Mutating a minibinder against a bacterial MoaD/ThiS family protein

The target, a MoaD/ThiS family protein: MKVINLQIKFVGIPLKNVKKKDYFLTIKTNQENITLKDVLQALSEKGIYVDLNLPGILVLINGINYQFLGGLHSEIKNGALLVITTFAGGG

The starting binder, 94 residues long: SLVDRALATAREVAEEMFDVGTLSPDQQTAVTDVYAIQMLPHIGAPDEVIMQPVDKVSDKVLEELKGKEERLKRVAEEGEKLKREFERRRRARQ

Here is the predicted structure of the unmutated complex.
């Protein structure tokens, strides 16, 4: 059993169902590695849905755009900071 | 403008990722520009618009960012790659 703690910050106009700017997420898993996909699934279980197709969306893992890492397969390590934002979709 | 909106959001992102007092104004601007360059293609901005922040982020400041911390080093490396990519596109049209 592995425990991963991470912080997720939402910047810009909030996504639907995002009620606060800062979230702390704990994931307990038997998997060797946790990915961005796993984190997004954990958020969806809390009712928070991140649509990666929104115009202008940026998902940063410790300051780096996930698209420059492994995309949805990017590894998320304990203590990671994720910043999720959009500037075009929020109205 | 579209660039202004991207820059405003990118500035907020940079402020959430890094403490304001750890970067000079030029360094903070460079981080902001790098994030904006990543956002603008996502909304279909033409290369001419994307070149605005590309032209403003200097190689000198990106090199200085590499010496600050690992997160800034990665941002600077990605900024260098993006500058080279869009510079290649601009020259290919000439």
């Amino acid at each position: 059993m592995k425990v991963i703690n991470l912080q997720i910050k939402f910047v810009g106009i909030p996504l639907k169902n995002v009620k606060k700017k800062d979230y702390f997420l704990t994931i307990k898993t038997n998997q060797e590695n946790i990915t961005l996909k796993d984190v997004l699934q954990a958020l969806s279980e809390k009712g928070i849905y991140v649509d990666l197709n929104l115009p202008g969306i940026l998902v940063l893992i410790n300051g780096i755009n996930y698209q420059f890492l492994g995309g949805l397969h990017s590894e998320i390590k304990n203590g990671a900071l994720l910043v999720i934002t959009t500037f075009a979709g929020g109205g | 403008s579209l660039v202004d909106r991207a820059l405003a959001t990118a500035r907020e992102v940079a402020e959430e990722m890094f403490d304001v007092g750890t970067l000079s104004p030029d360094q903070q601007t460079a981080v902001t520009d790098v994030y904006a360059i990543q956002m603008l293609p996502h909304i279909g901005a033409p290369d001419e618009v994307i070149m605005q922040p590309v032209d403003k982020v200097s190689d000198k400041v990106l090199e200085e960012l590499k010496g600050k911390e690992e997160r800034l080093k990665r941002v600077a490396e990605e900024g260098e790659k993006l500058k080279r990519e869009f510079e290649r596109r601009r020259r290919a049209r000439q």

The site on the target centres on strands carrying K9, V11, L58, L60, L81, V83 and T85. Around them lie the loop from N62 to N65, a helical F68, and F87 near the C-terminus. The binder meets this largely nonpolar surface with helices 1, 2 and 5.

Every structure here is a model, and every statement about binding comes from a calculation on the modelled interface, not from a measurement. Each candidate mutates the running best, initially the starting binder, and is compared with it. Mutations are always in the binder.

1. What does Y35->D + Q38->I do? In helix 2, Y35 lies against target L60 and G63 and hydrogen-bonds to the G63 backbone, while Q38 rests on target F68. The pair is predicted to destabilize the complex greatly. No reliable pose emerges. A charge beside a leucine could be costly, as could losing the glutamine's amide, but the two effects cannot be separated.

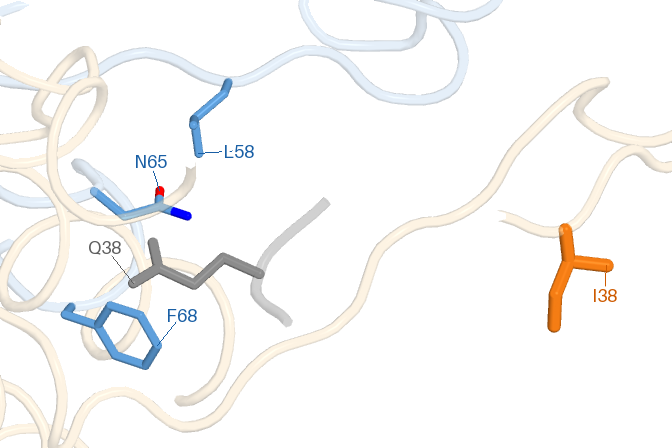
Q38->I overlaid on the earlier pose near target L58, N65 and F68, with the old side chain gray, the new one orange and target residues blue. Here and below, any dashes link polar atoms that lie close in one sampled model; the description keeps to bonds found in a majority of the models.

2. How does E12->F + E16->L fare? Both helix 1 glutamates touch target V11, and E16 also packs against target K9 and forms a salt bridge with it. Predicted binding is much weaker. The model cannot place this candidate with confidence. Greasier side chains might seem to suit a valine, but this edge of the site may prefer polar residues or lack room for a ring.

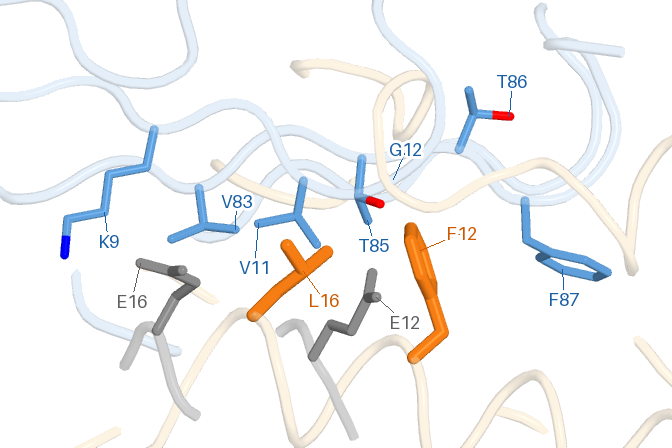
E12->F + E16->L overlaid on the earlier pose, near target K9, V11 and G12.

3. What happens with E16->A alone? This removes the side chain that pairs with target K9 and leans on target V11. Predicted binding is about the same. A16 has a backbone hydrogen bond to K9, and the salt bridge is gone. That bridge seems to be worth little, as is common for charge pairs exposed to water.

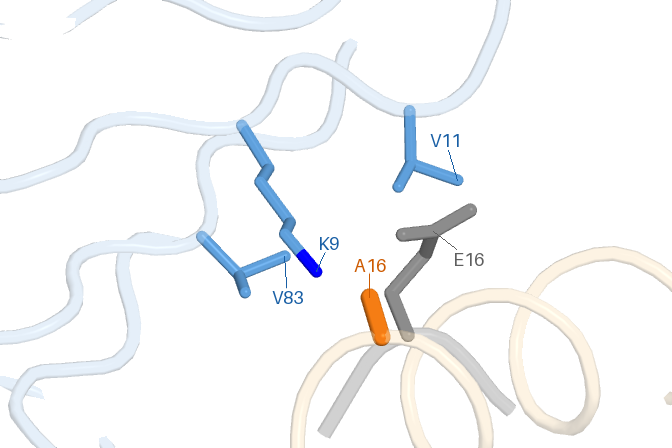
E16->A with target K9, V11 and V83.

4. What about R74->Q + E78->S, in helix 5? R74 sits against target I64, and E78 against target F68. The candidate is expected to bind about as well as the running best, which stays in place. Q74 keeps the I64 contact, while S78 leaves F68 and only grazes I64. Neither original charge appears essential, at least when both go together.

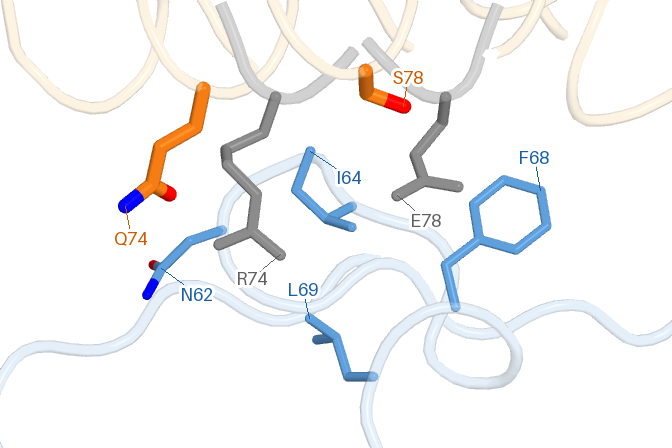
R74->Q + E78->S with target N62, I64, F68 and L69.

5. What is the effect of E12->W? The glutamate's only steady partner is target V11. This candidate is expected to be a weaker binder. Its pose is uncertain, so no new contacts can be read. With the mutation isolated, the likely lesson is that a large aromatic suits position 12 poorly, which could also account for candidate 2.

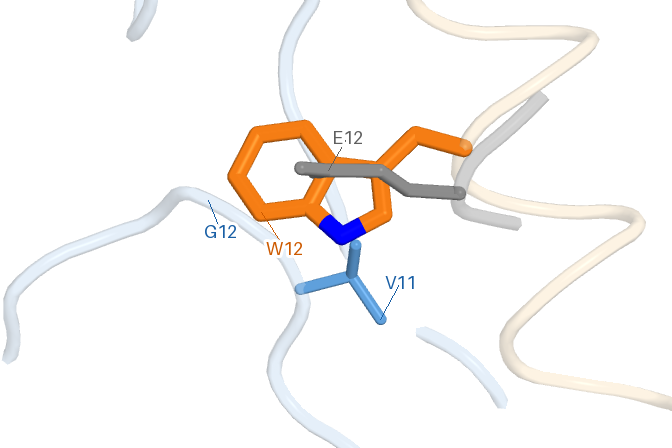
E12->W beside target V11 and G12.

6. Where does T9->H + Y35->W lead? T9, in helix 1, nestles against target T85 and F87, and Y35 touches target L60 and the G63 backbone. Together the mutations are predicted to destabilize the complex severely. No dependable pose is found. Both side chains grow, so crowding against the target's strands is plausible, though either could be responsible.

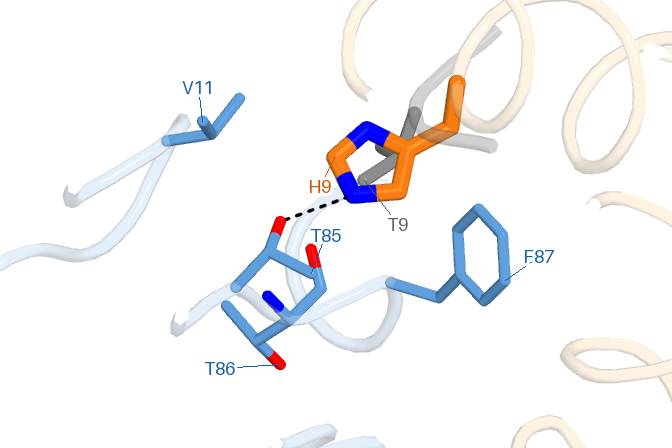
T9->H with target V11, T85, T86 and F87.

7. What comes of V75->I? This helix 5 valine rests on G63 in the target's loop. Predicted binding is stronger, and the candidate becomes the running best. I75 only brushes target G63 and I64, so the contacts do not really explain the gain. The extra methylene may improve the fit beside the loop, or the packing among the binder's own helices.

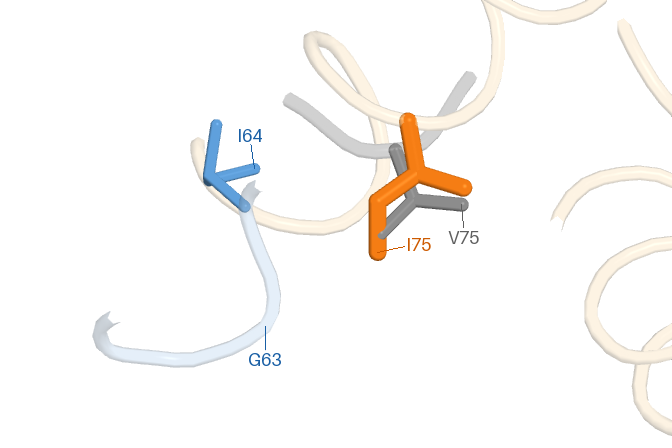
V75->I beside target G63 and I64.

8. How does M39->I + K56->M compare? M39, in helix 2, contacts target L58 and F87, whereas K56, in helix 3, has no lasting contact with the target. Predicted binding hardly moves, and neither mutation is kept. I39 touches the same residues, M56 stays off the interface, and binder H42 gains a backbone hydrogen bond to target G56. Either hydrophobic shape seems to serve at position 39.

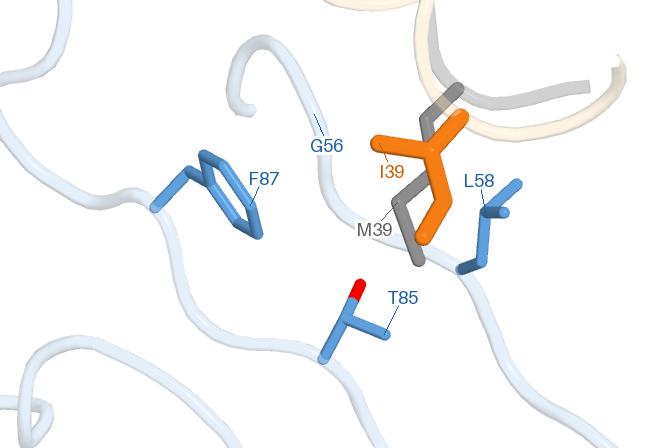
M39->I with target G56, L58, T85 and F87.

9. What follows from T9->V + E78->R? T9 touches target T85 and F87, and E78 lies on target F68. The result is expected to be a far weaker binder. V9 keeps F87 but loses T85, and R78 still reaches F68. Since serine was tolerated at 78 in candidate 4, the missing threonine hydroxyl is a suspect, but reversing a charge could carry its own cost.

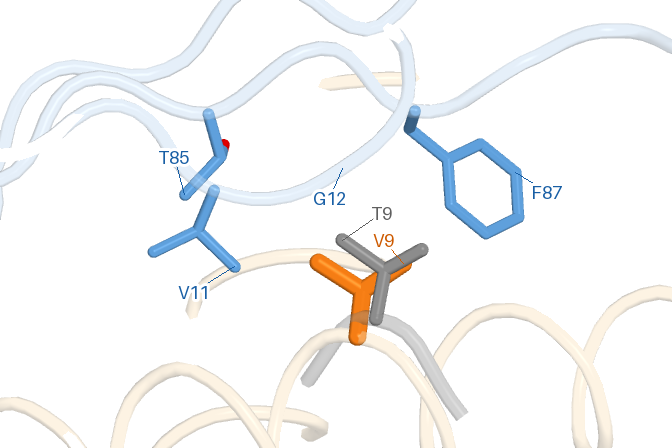
T9->V with target V11, G12, T85 and F87.

10. What does L2->N + V13->L do to helix 1? In the running best, L2 leans on target F87, and V13 sits among target V11, V83 and T85. Predicted binding falls sharply. The model settles on no trustworthy pose. Asparagine offers a phenyl ring less nonpolar surface, and leucine may overfill the valine's space, but neither is tested alone.

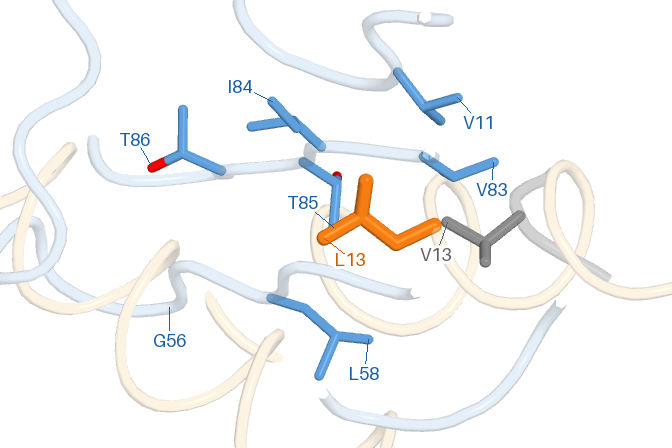
V13->L overlaid on the earlier pose, near target V11, L58, V83 and T85.

11. What happens with R5->S? In the running best, this helix 1 arginine makes only glancing contact with target I13, F87, A88 and G89. The mutation is predicted to destabilize the complex strongly. The pose becomes unreliable, which such light contacts do not explain. Serine favors helices poorly and may loosen the start of helix 1.

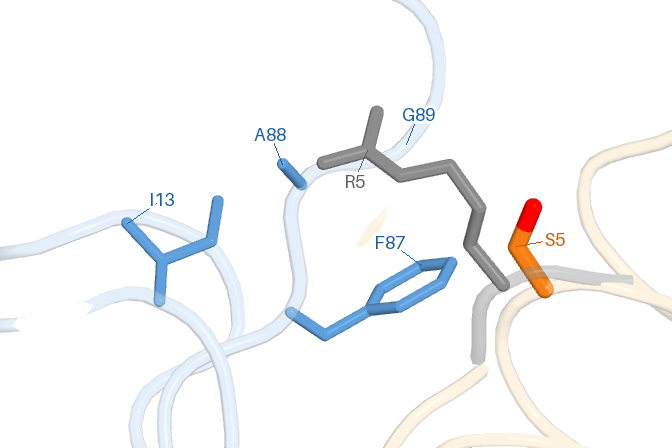
R5->S with target I13, F87, A88 and G89.

12. How does E12->F + R71->S fare? E12 touches target V11, and R71, in helix 5, lies along target N62. Predicted binding is far weaker. There is no convincing pose to inspect. Every aromatic tried at position 12 has come with a loss, so phenylalanine is a likely contributor, though shortening R71 may add to it.

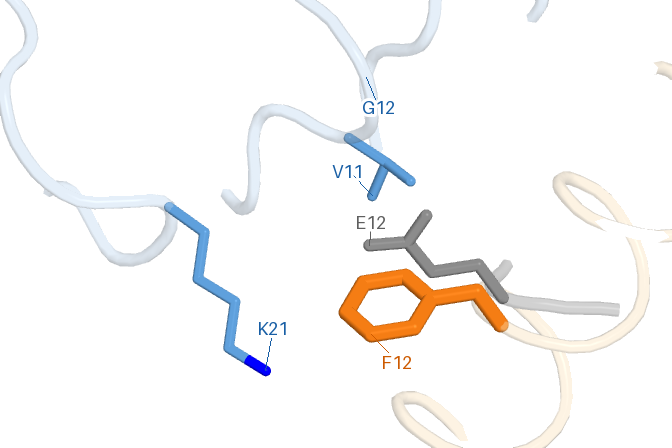
E12->F with target V11, G12 and K21.

13. What about L2->S + Q38->W? L2 contacts target F87, while Q38 now hydrogen-bonds to target N65 as well as resting on target F68. This candidate is expected to be a much weaker binder. Its placement is uncertain. As in candidates 10 and 1 respectively, position 2 turns polar and position 38 loses its amide, and either change may matter.

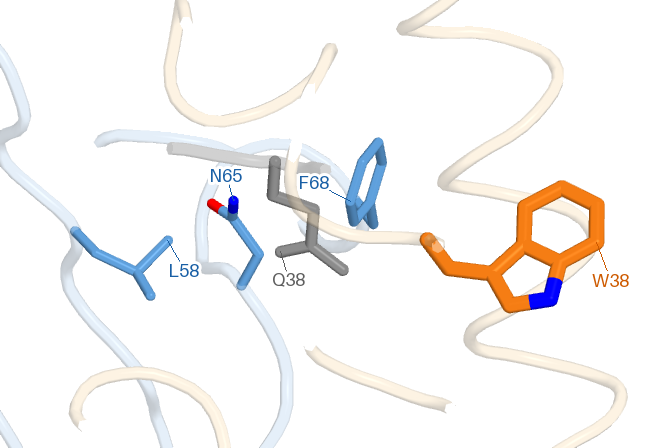
Q38->W overlaid on the earlier pose, near target L58, N65 and F68.

14. What is the effect of T9->H + M17->N? T9 meets target T85 and F87, and M17 reaches from helix 1 to target N62, G63, L81 and V83. A large destabilization of the complex is predicted. No clear pose results. Short, polar asparagine is probably a poor substitute for methionine against L81 and V83, but H9 was also present in the much weaker candidate 6.

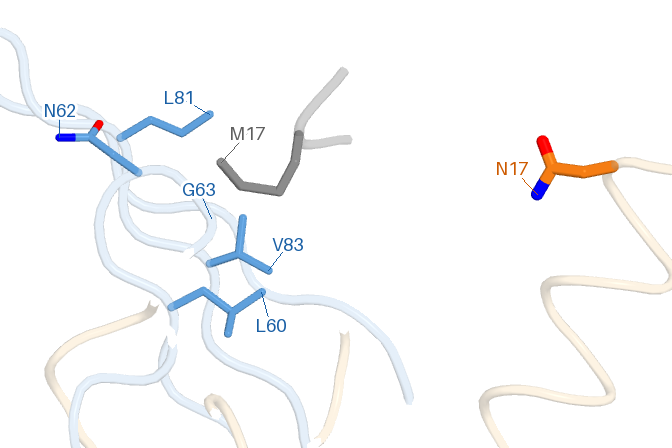
M17->N overlaid on the earlier pose, near target N62, G63, L81 and V83.

15. What comes of V61->A? This valine lies in helix 4 and makes no steady contact with the target. Predicted binding is much weaker. The model loses confidence in the pose, and no lost contact accounts for that. V61 may help pack the binder itself, holding the interface helices in position.

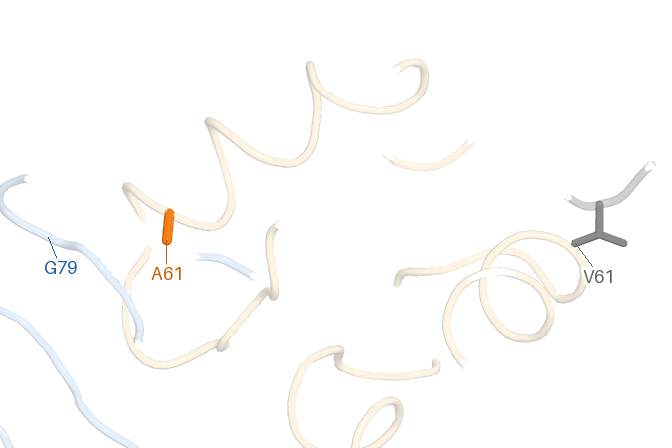
V61->A overlaid on the earlier pose, with target G79.

16. Where does Y35->L + P41->I lead? Y35 lies on target L60 and hydrogen-bonds to the backbone of target G63, while P41, also in helix 2, has no regular partner on the target. The pair is predicted to stabilize the complex greatly, and it joins V75->I in the running best. L35 sits against G63, and I41 reaches target F68. Binder Q38 gains hydrogen bonds to the backbone of target G63 and N65, binder E16 picks up target K21, and binder R74 lets go of target I64. A smaller residue at 35 may let Q38 approach the loop, while replacing proline may regularize the helix and add nonpolar contact. The credit belongs to the pair.

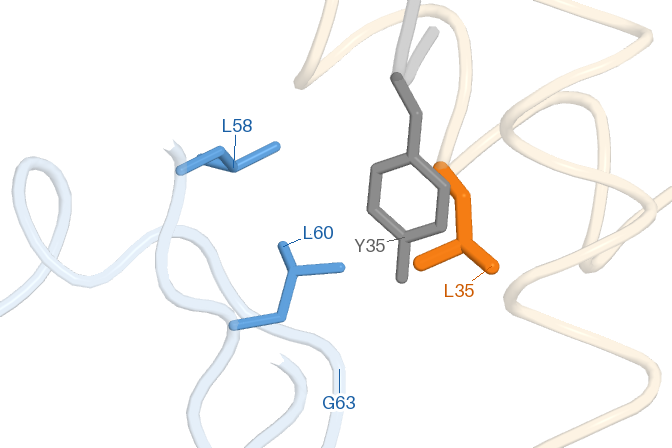
Y35->L with target L58, L60 and G63.

17. How does H42->V compare? This helix 2 histidine packs against target L58 and hydrogen-bonds to target N65 and the backbone of target I57. Predicted binding is essentially unchanged, so histidine stays. V42 touches target G56 and L58 without those hydrogen bonds. Packing also lapses between binder E16, Q38 and L82 and target K21, N65 and F68, respectively. Covering L58 may matter more here than the polar contacts.

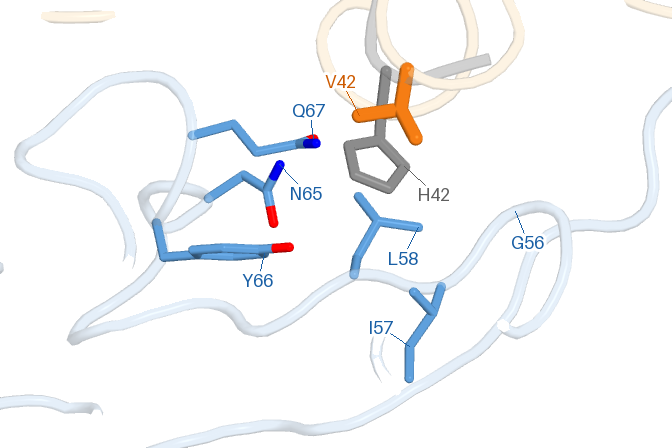
H42->V with target G56, I57, L58 and N65.

18. What does I43->H do? I43, in helix 2, rests against target F87. The candidate is expected to be neither a stronger nor a weaker binder, and it is not carried forward. H43 keeps F87 and adds target G89. An imidazole ring can apparently stand in for an aliphatic side chain beside this phenylalanine.

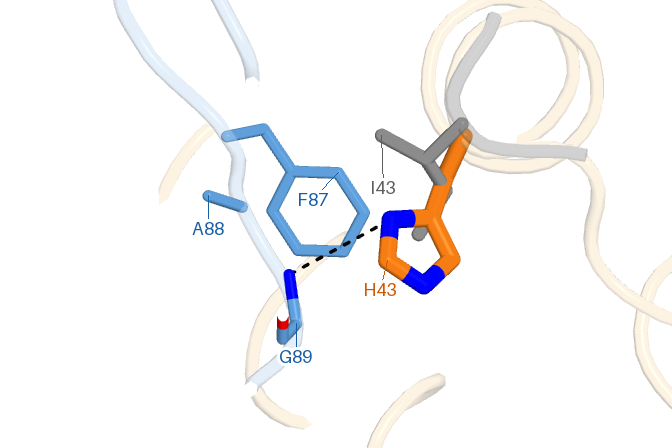
I43->H with target F87, A88 and G89.

19. What happens with R5->A? The arginine now just skims target F87 and A88. Predicted binding stays level, and the running best is unchanged. A5 packs against F87, so arginine itself seems dispensable. The contrast with serine in candidate 11 fits alanine's stronger preference for helices, although the two were tested in different backgrounds.

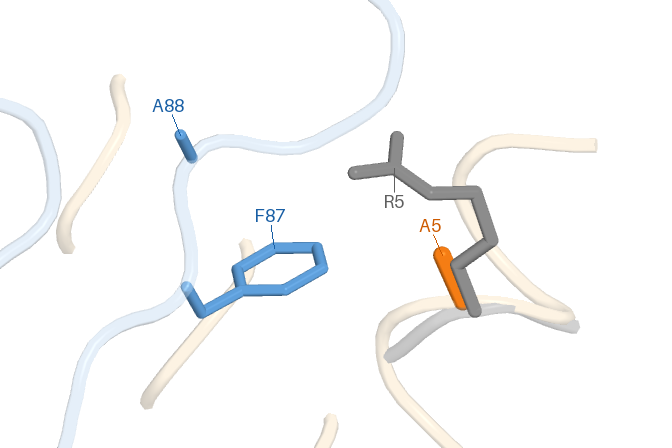
R5->A beside target F87 and A88.

The best design overall is candidate 16, carrying Y35->L + P41->I + V75->I. Its modelled interface is confident, and it is expected to be a far stronger binder than the start.

Its sequence: SLVDRALATAREVAEEMFDVGTLSPDQQTAVTDVLAIQMLIHIGAPDEVIMQPVDKVSDKVLEELKGKEERLKRIAEEGEKLKREFERRRRARQ

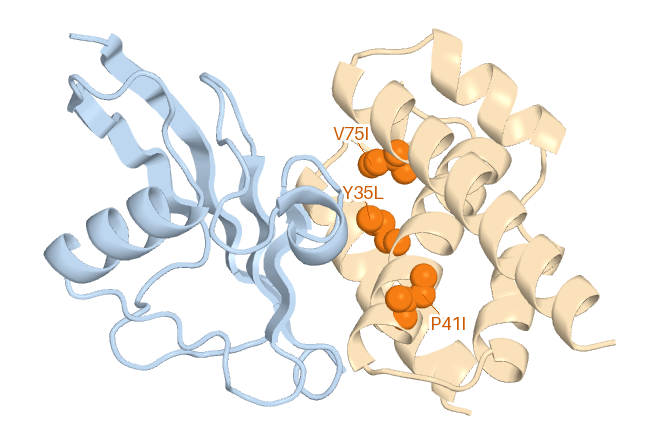
The whole final complex, with the target pale blue, the binder pale orange and the side chains that differ from the start as orange spheres.

So what does this target want from a binder? The predictions favor nonpolar cover for its strands and its two phenylalanines. Binder V13 and M17 lie over target V11, L81 and V83, and binder M39 and H42 cover target L58. Binder L2, A6, L40 and I43 gather around target F87, while binder I41 and L82 meet target F68.

At the target's N62 to N65 loop, the predictions favor aliphatic side chains beside hydrogen-bonding ones. Leucine at binder position 35, paired with isoleucine at 41, gives the largest predicted gain, and isoleucine at 75 also helps. In the final model, binder Q38 bonds to the loop's backbone and binder R71 to target N62.

There is some latitude in the binder. Alanine at 5 or 16, isoleucine at 39, valine at 42, histidine at 43, and glutamine at 74 with serine at 78 all leave predicted binding about where it was.

The predictions argue against aromatics at binder position 12, serine at 5, and trimming V61 to alanine, even though it has no steady target contact. They also disfavor aspartate or tryptophan at 35 and the replacements tried for L2, T9, V13, M17, Q38 and R71. Those were made only in pairs, so the case against any one of them is less certain.